Minibinder variants against a Desulfovibrionaceae coiled-coil protein

The target is a coiled-coil domain-containing protein from Desulfovibrionaceae.

Target sequence: MTTTTFDSLGYVRKLEEAGFTRQQAEAQVEAMREQLEAQRTALQRELDKYDEASRRELATKGDVQDVRLEIEKVRAEVERVRAELKTDIEKVKYDLLKWQIGGWLALAAIMAKGFGWLGF

Starting binder sequence: SEELLEAIAARQRKDDKIKLNVYKKSARQFRAKLLKILRKEGASEKQLAMVDEAHNVKMQAIKEAWAVAESDLPPAEFLAEMPKHMAKIARL

Modelled complex:
């Protein structure tokens, strides 16, 4: 089981540096911890509601078992694609940056040439 | 495939909008709770204003993420850009 960590000590220090008393800072951190847990619960509930509505829609449209198998395949493929996409996006960012800079320089040279031919 | 990438991005847009709605409600609840606690503890008007400023920063980040979720970005750009916005909100 993974544990959720929140750097309470660092946050208390930051609040004290902003002028809050230790008691005020500790009350704020506790309120934040409580709200984060409430937010996590609300997220789970709202995402579960969405998943339930999606299952009902699919059930009324056809074979639920085929859809479940396809969803699991897509979920596995999404995880693979996300990992590959992050890698490819980083490559594309570097390639786009190179081509953008080169293209910008080429365009500037073309415009400078055209400006010169216009009689400057 | 392009069809698969479009489906992934469309599902992610829906998931992110659900998350952003929860984050917005949670932020408002937190602000209300925090102001109540700090007033009870005798916080200065300047200290209460700091709470509102922090809240406004988070709400602006949520608004920016919502704009990306509603944008016409191509699927690959959306999937690359949106996690940055969601991570920014998580840090606030």
């Amino acid at each position: 089981m993974t544990t959720t960590t929140f750097d309470s000590l660092g946050y208390v220090r930051k609040l004290e540096e902003a002028g809050f008393t230790r008691q005020q800072a500790e009350a704020q951190v506790e309120a934040m911890r409580e709200q984060l847990e409430a937010q996590r619960t609300a997220l789970q509930r709202e995402l579960d509601k969405y998943d339930e509505a999606s299952r009902r829609e699919l059930a009324t449209k056809g074979d639920v078992q085929d859809v479940r198998l396809e969803i699991e395949k897509v979920r596995a493929e999404v995880e693979r694609v996300r990992a590959e996409l992050k890698t490819d996006i980083e490559k594309v960012k570097y390639d786009l940056l190179k081509w953008q800079i080169g293209g910008w320089l080429a365009l500037a040279a073309i415009m400078a040439k055209g400006f010169g031919w216009l009689g400057f | 495939s392009e069809e698969l990438l479009e489906a992934i991005a469309a599902r992610q847009r829906k998931d992110d909008k659900i998350k952003l709605n929860v984050y917005k409600k949670s932020a408002r609840q937190f602000r209300a709770k925090l102001l109540k606690i700090l007033r009870k503890e005798g916080a200065s008007e300047k200290q209460l204003a700091m709470v509102d400023e922090a809240h406004n920063v988070k709400m602006q980040a949520i608004k920016e993420a919502w704009a990306v979720a509603e944008s016409d970005l191509p699927p690959a750009e959306f999937l690359a850009e949106m996690p940055k916005h969601m991570a920014k909100i998580a840090r606030l």

Every structure and binding outcome here is a computed prediction, and nothing has been measured.

The first mutant carries p.Asp15Val, which is predicted to rank above the starting design. Asp15, in the binder's first helix, only grazes target Leu47 and Tyr50, whereas valine packs against Tyr50, although binder Ile18 loses target Leu47. The aromatic ring probably prefers a nonpolar neighbour here. This mutant becomes the template, the best design so far, on which further swaps are made.

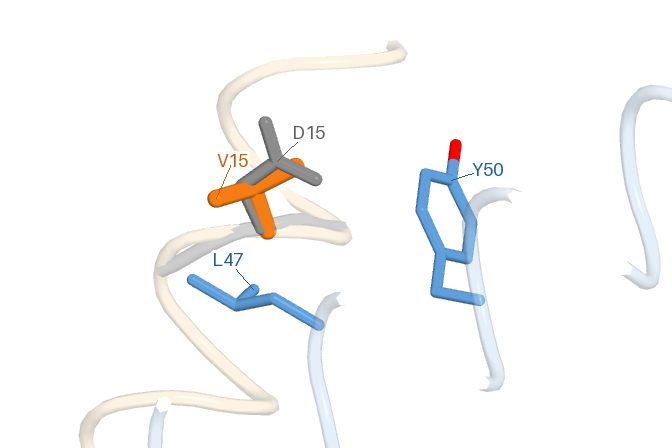
The p.Asp15Val swap beside target Leu47 and Tyr50, with the old binder overlaid on the new pose, the old side chain gray, the new one orange and target residues blue. In every panel, a dashed line is a polar contact in that particular model; the text follows the consensus of the predictions, so the two can differ.

If p.Gln47Leu goes ahead, the template is expected to remain the better binder. Gln47, in the binder's second helix, lies against target Phe20 and hydrogen-bonds to the backbone of target Gly19. Leucine keeps the packing but cannot make the bond, which likely explains the loss.

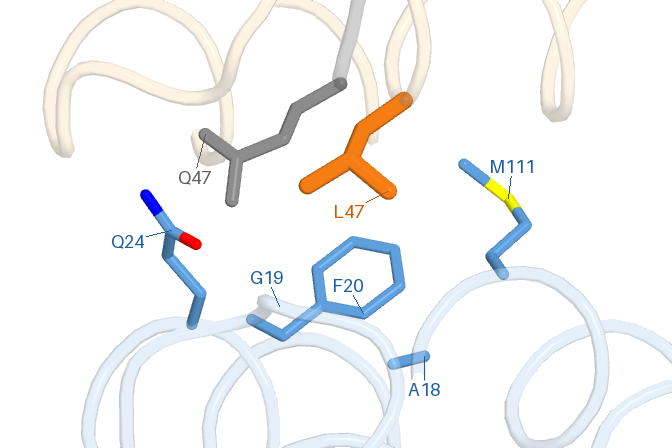
The p.Gln47Leu swap with target Ala18, Gly19, Phe20 and Gln24.

In this binder, p.Lys33Val sharply reduces predicted binding. The template's Lys33 rests on target Ala31, while the mutant cannot be placed reliably on the target. A short, branched valine may lack the reach, and it favors a helix less than lysine does.

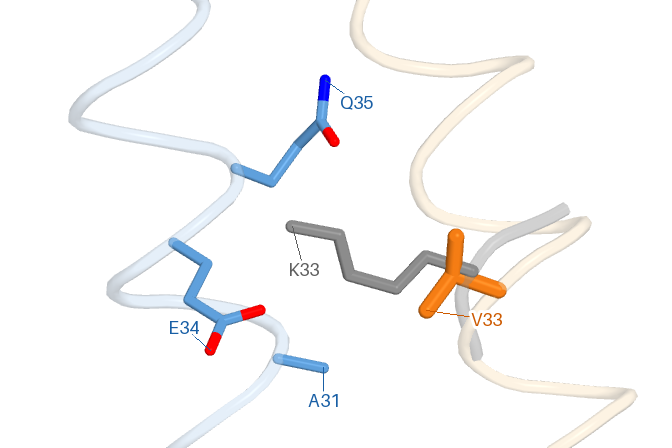
The p.Lys33Val swap with target Ala31, Glu34 and Gln35.

Modelling p.Ile37Asn against the target places it far below the template. Either side chain only brushes target Ala27 and Ala31, so local contacts do not explain the drop. The binder shifts, gaining contacts with target Leu96, Ile110 and Phe115, while its Leu38 leaves target Phe20 and Gln24. Isoleucine may help seat this end of the first helix.

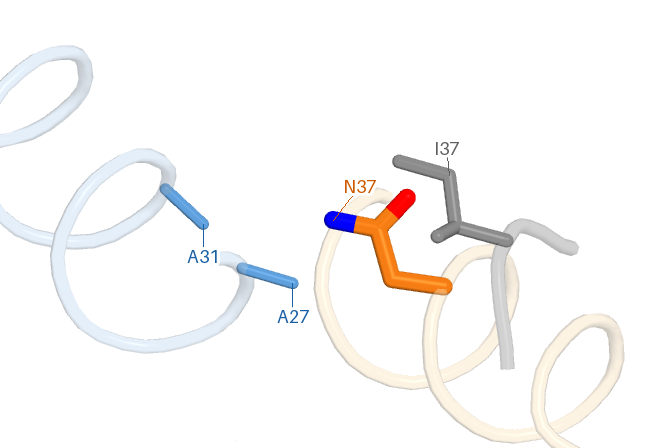
The p.Ile37Asn swap with target Ala27 and Ala31.

With p.Ala90Arg, the template is about matched as a predicted binder. Neither residue at this third-helix position holds a steady contact with the target, and the swap is not kept.

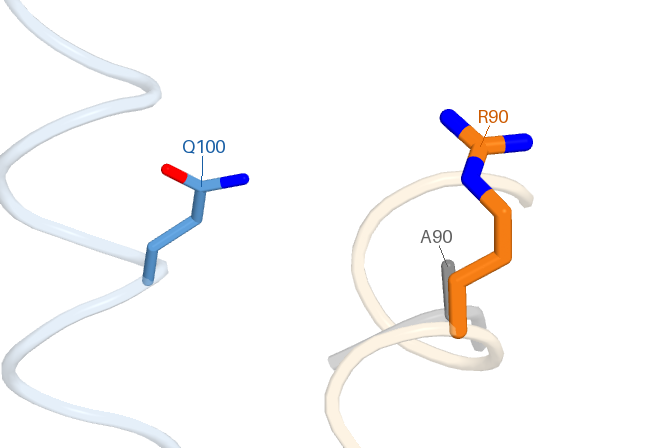
The p.Ala90Arg swap with target Gln100.

The swap p.Glu41Leu boosts predicted binding. Glu41, at the end of the binder's first helix, packs against target Gln23 and Gln24 and hydrogen-bonds to Gln23. Leucine gives up that bond but keeps the packing and a backbone hydrogen bond to Gln24; elsewhere, binder Ser1 loses a backbone bond to target Glu77. No new contact explains the gain, though an uncharged side chain may lie more comfortably along the two glutamines. This mutant becomes the template.

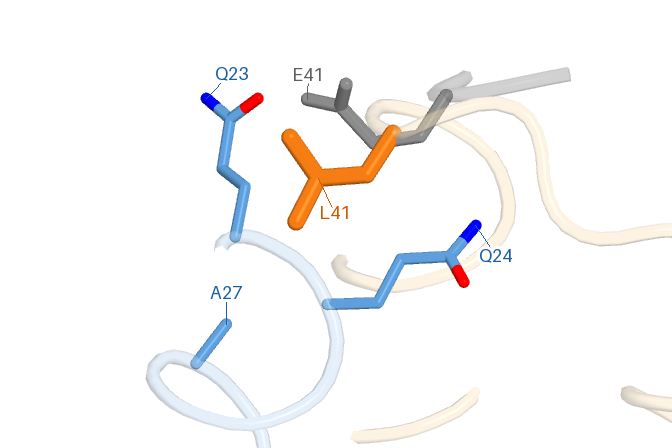
The p.Glu41Leu swap with target Gln23, Gln24 and Ala27.

The pair p.Lys33Ala and p.Ile37Lys is computed to rank below the template. Binder Lys33 here packs against target Ala31, forms a salt bridge with Glu34 and hydrogen-bonds to Gln35, and alanine does none of this. Binder Lys37 only skims target Ala27 and Glu34, and the pose shifts, adding contacts from the second helix. Losing Lys33 is a plausible cause, but position 37 has also been sensitive.

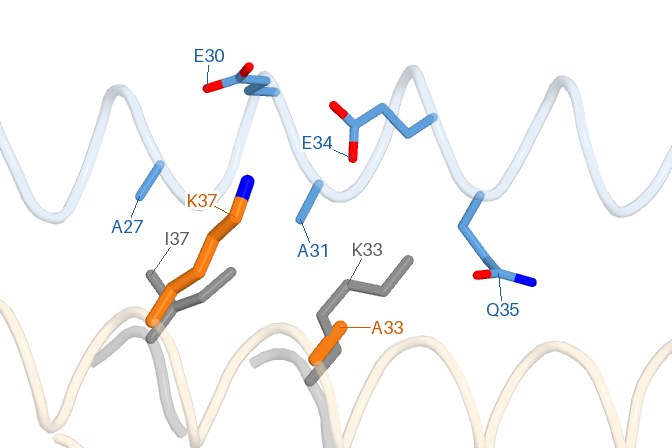
The p.Lys33Ala and p.Ile37Lys swaps with target Ala27, Ala31, Glu34 and Gln35.

If p.Phe30Tyr goes ahead, the mutant is expected to bind about as well as the template. Both rings pack against target Ala31, Met32 and Gln35, so the hydroxyl seems to add little. The pose shifts and binder Gln47 gains a hydrogen bond to target Gln24, but the template keeps phenylalanine.

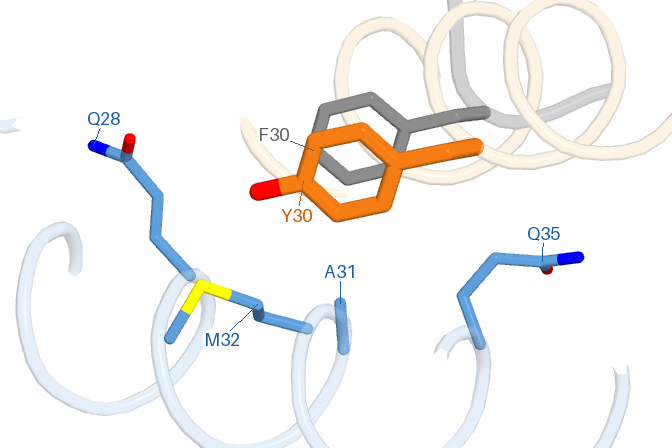
The p.Phe30Tyr swap with target Gln28, Ala31, Met32 and Gln35.

Together, p.Lys14Glu and p.Gly42Asn strengthen modelled binding. Glutamate retains the lysine's packing against target Tyr50 and adds a hydrogen bond, for which a carboxylate and a tyrosine hydroxyl are well suited. Binder position 42, in a loop, has only glancing contact with target Gln24 before and after. The pose also shifts, and binder Gln47 gains a bond to Gln24. Neither swap can be credited alone, and both enter the template.

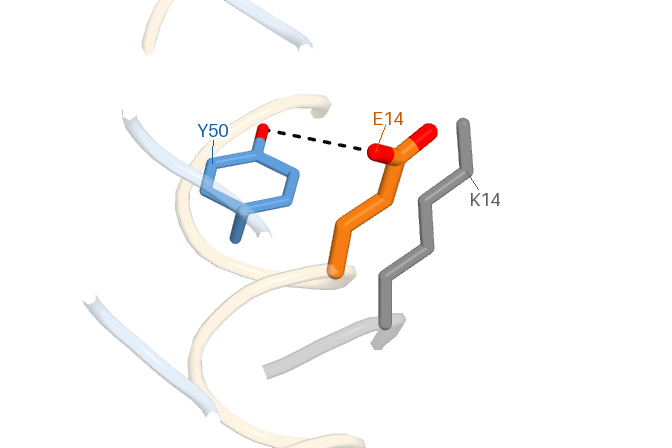
The p.Lys14Glu swap with target Tyr50.

Prediction places the mutant with p.Lys19Gly and p.Ser26Met far below the template. Glycine gives up most of the lysine's contact with target Leu43 and may loosen the first helix. Binder Ser26 hydrogen-bonds to target Gln35 and Gln39, whereas methionine packs against Ala38 and Gln39 with only a backbone bond to Gln35. As the binder moves, its Gln29 loses target Gln35 and its Lys33 loses target Ala31. Either swap could be responsible.

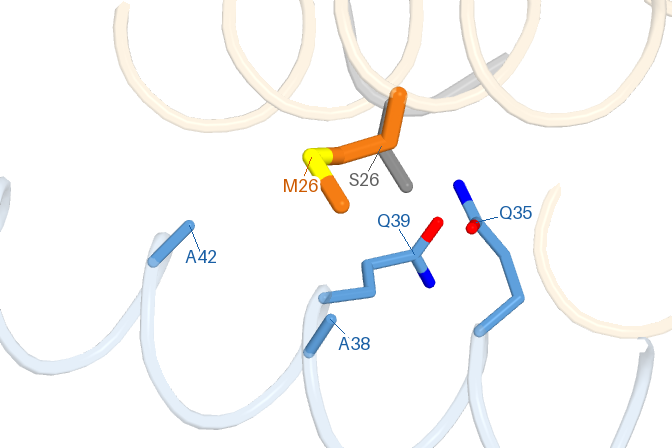
The p.Ser26Met swap with target Gln35, Ala38, Gln39 and Ala42.

A mutant carrying p.Ile8Tyr is expected to roughly match the template. Binder Ile8 touches target Val78 in the starting design but has no steady partner in this template. Tyrosine finds none either and is not retained.

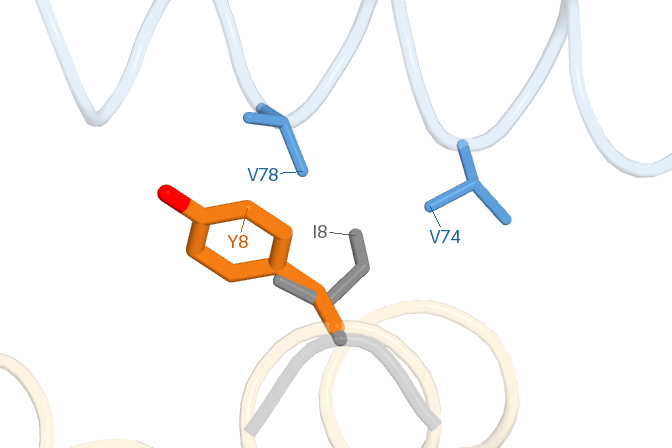
The p.Ile8Tyr swap with target Val74 and Val78, the old binder overlaid on the new pose.

In this binder, combining p.Gln12Val and p.Leu38His greatly weakens predicted binding. Binder Gln12 has no lasting target contact, while Leu38 nestles among target Phe20, Gln24 and Gln28. The mutant has no dependable binding pose. A polar histidine in that packed site is the likelier cause, though the swaps are not tested separately.

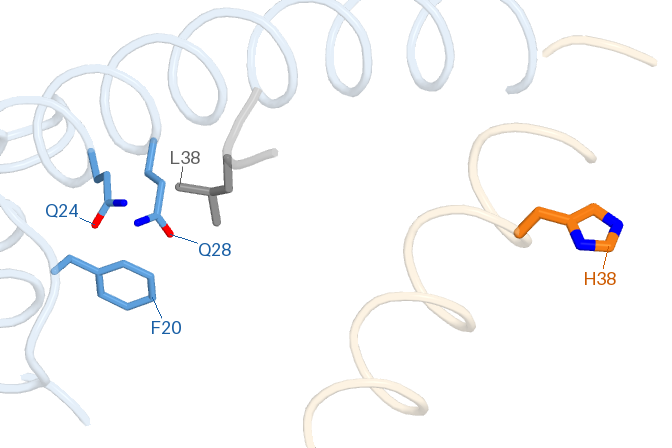
The p.Leu38His swap with target Phe20, Gln24 and Gln28, the mutant overlaid on the template's pose.

Modelling p.Leu41Ile puts it below the template. Isoleucine still packs against target Gln23 and Gln24, but the backbone hydrogen bond to Gln24 disappears and the pose shifts. Both glutamate and leucine allow that bond, so branching next to the backbone may be the problem.

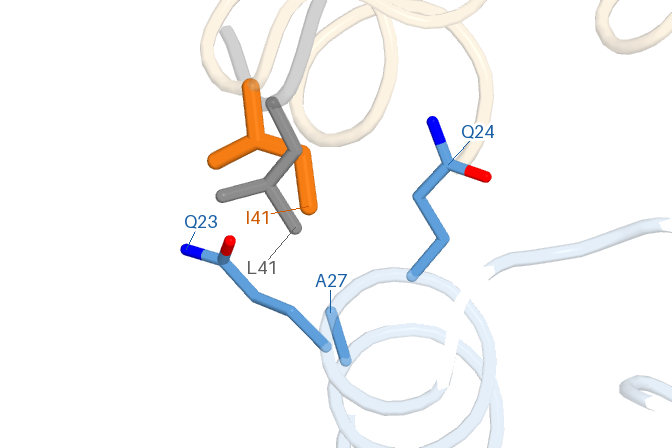
The p.Leu41Ile swap with target Gln23, Gln24 and Ala27.

If p.Ser26Gln and p.Leu79Glu go ahead, the template remains by far the better predicted binder. Glutamine bonds to target Gln35 and packs against Gln39, but lacks serine's hydrogen bond to the latter. In the shifted pose, binder Glu14 and Gln29 lose their bonds to target Tyr50 and Gln35, respectively. Binder position 79 has no steady target contact either way, although a charge there could disturb the third helix, so the cause stays uncertain.

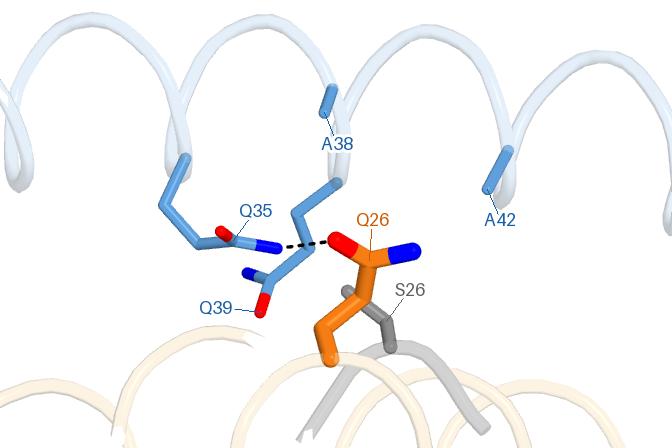
The p.Ser26Gln swap with target Gln35, Ala38, Gln39 and Ala42.

The swap p.Arg11Asn leaves predicted binding about unchanged. Asparagine keeps the packing against target Tyr50 and trades arginine's salt bridge with target Asp51 for a hydrogen bond to Tyr50. The binder shifts, its Glu14 losing the bond to Tyr50 and its Ile18 regaining target Leu47. These changes appear to cancel, and the template keeps arginine.

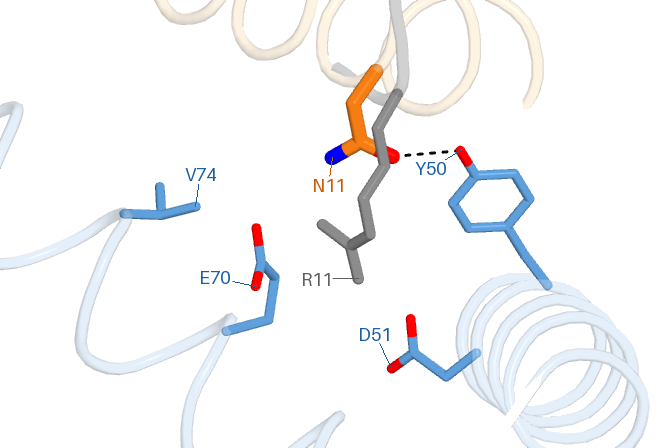
The p.Arg11Asn swap with target Tyr50, Asp51, Glu70 and Val74.

The pair p.Ser26Leu and p.Gln47Leu is predicted to rank far below the template. It removes side chains that hydrogen-bond to target Gln35 and Gln39 at one site and Gly19 and Gln24 at the other, and no reliable pose emerges. Alone, p.Gln47Leu costs less in an earlier template, which suggests that leucine at binder position 26 adds to the damage.

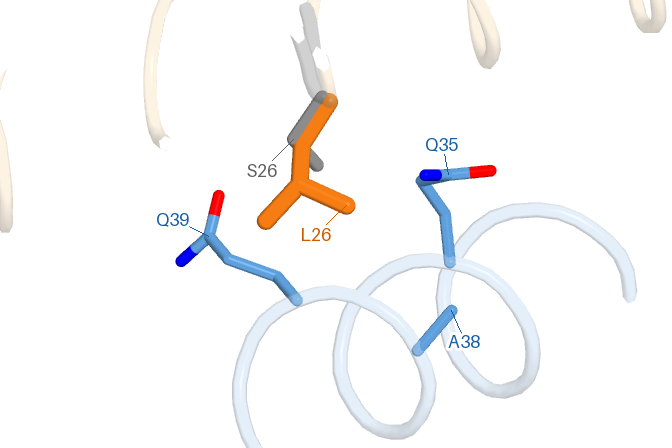
The p.Ser26Leu swap with target Gln35, Ala38 and Gln39, the mutant overlaid on the template's pose.

The best design overall carries p.Lys14Glu, p.Asp15Val, p.Glu41Leu and p.Gly42Asn. It is predicted to bind far better than the starting design, with a confidently modelled interface.

Final binder sequence: SEELLEAIAARQREVDKIKLNVYKKSARQFRAKLLKILRKLNASEKQLAMVDEAHNVKMQAIKEAWAVAESDLPPAEFLAEMPKHMAKIARL

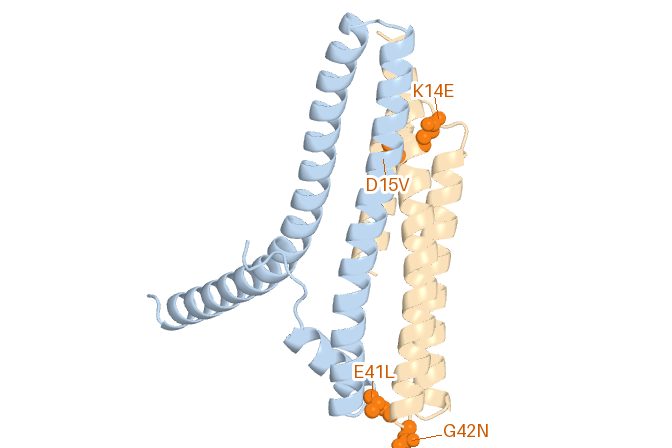
The whole final complex, with the target pale blue, the binder pale orange and side chains that differ from the start as orange spheres.

The predictions favor a long first helix running along the target from Phe20 to Asp51. Around target Tyr50, they favor nonpolar valine at binder position 15, alongside Ile18 and a hydrogen-bond partner such as Glu14, while position 11 accepts arginine or asparagine. Binder Lys19 and Val22 cover target Leu43. Along target Ala31 to Gln39, the preferred binder has a small, hydrogen-bonding serine at 26, an aromatic ring at 30 and a long, positive lysine at 33. Near target Gly19 to Gln28, it has leucines at 38 and 41, isoleucine at 37, and a glutamine at 47 that reaches the target backbone.

The predictions disfavor shortening binder Lys33, making position 37 polar, or placing isoleucine at 41 or leucine at 47. Larger residues at 26, glycine at 19 and histidine at 38 also look worth avoiding, though that evidence comes only from paired swaps.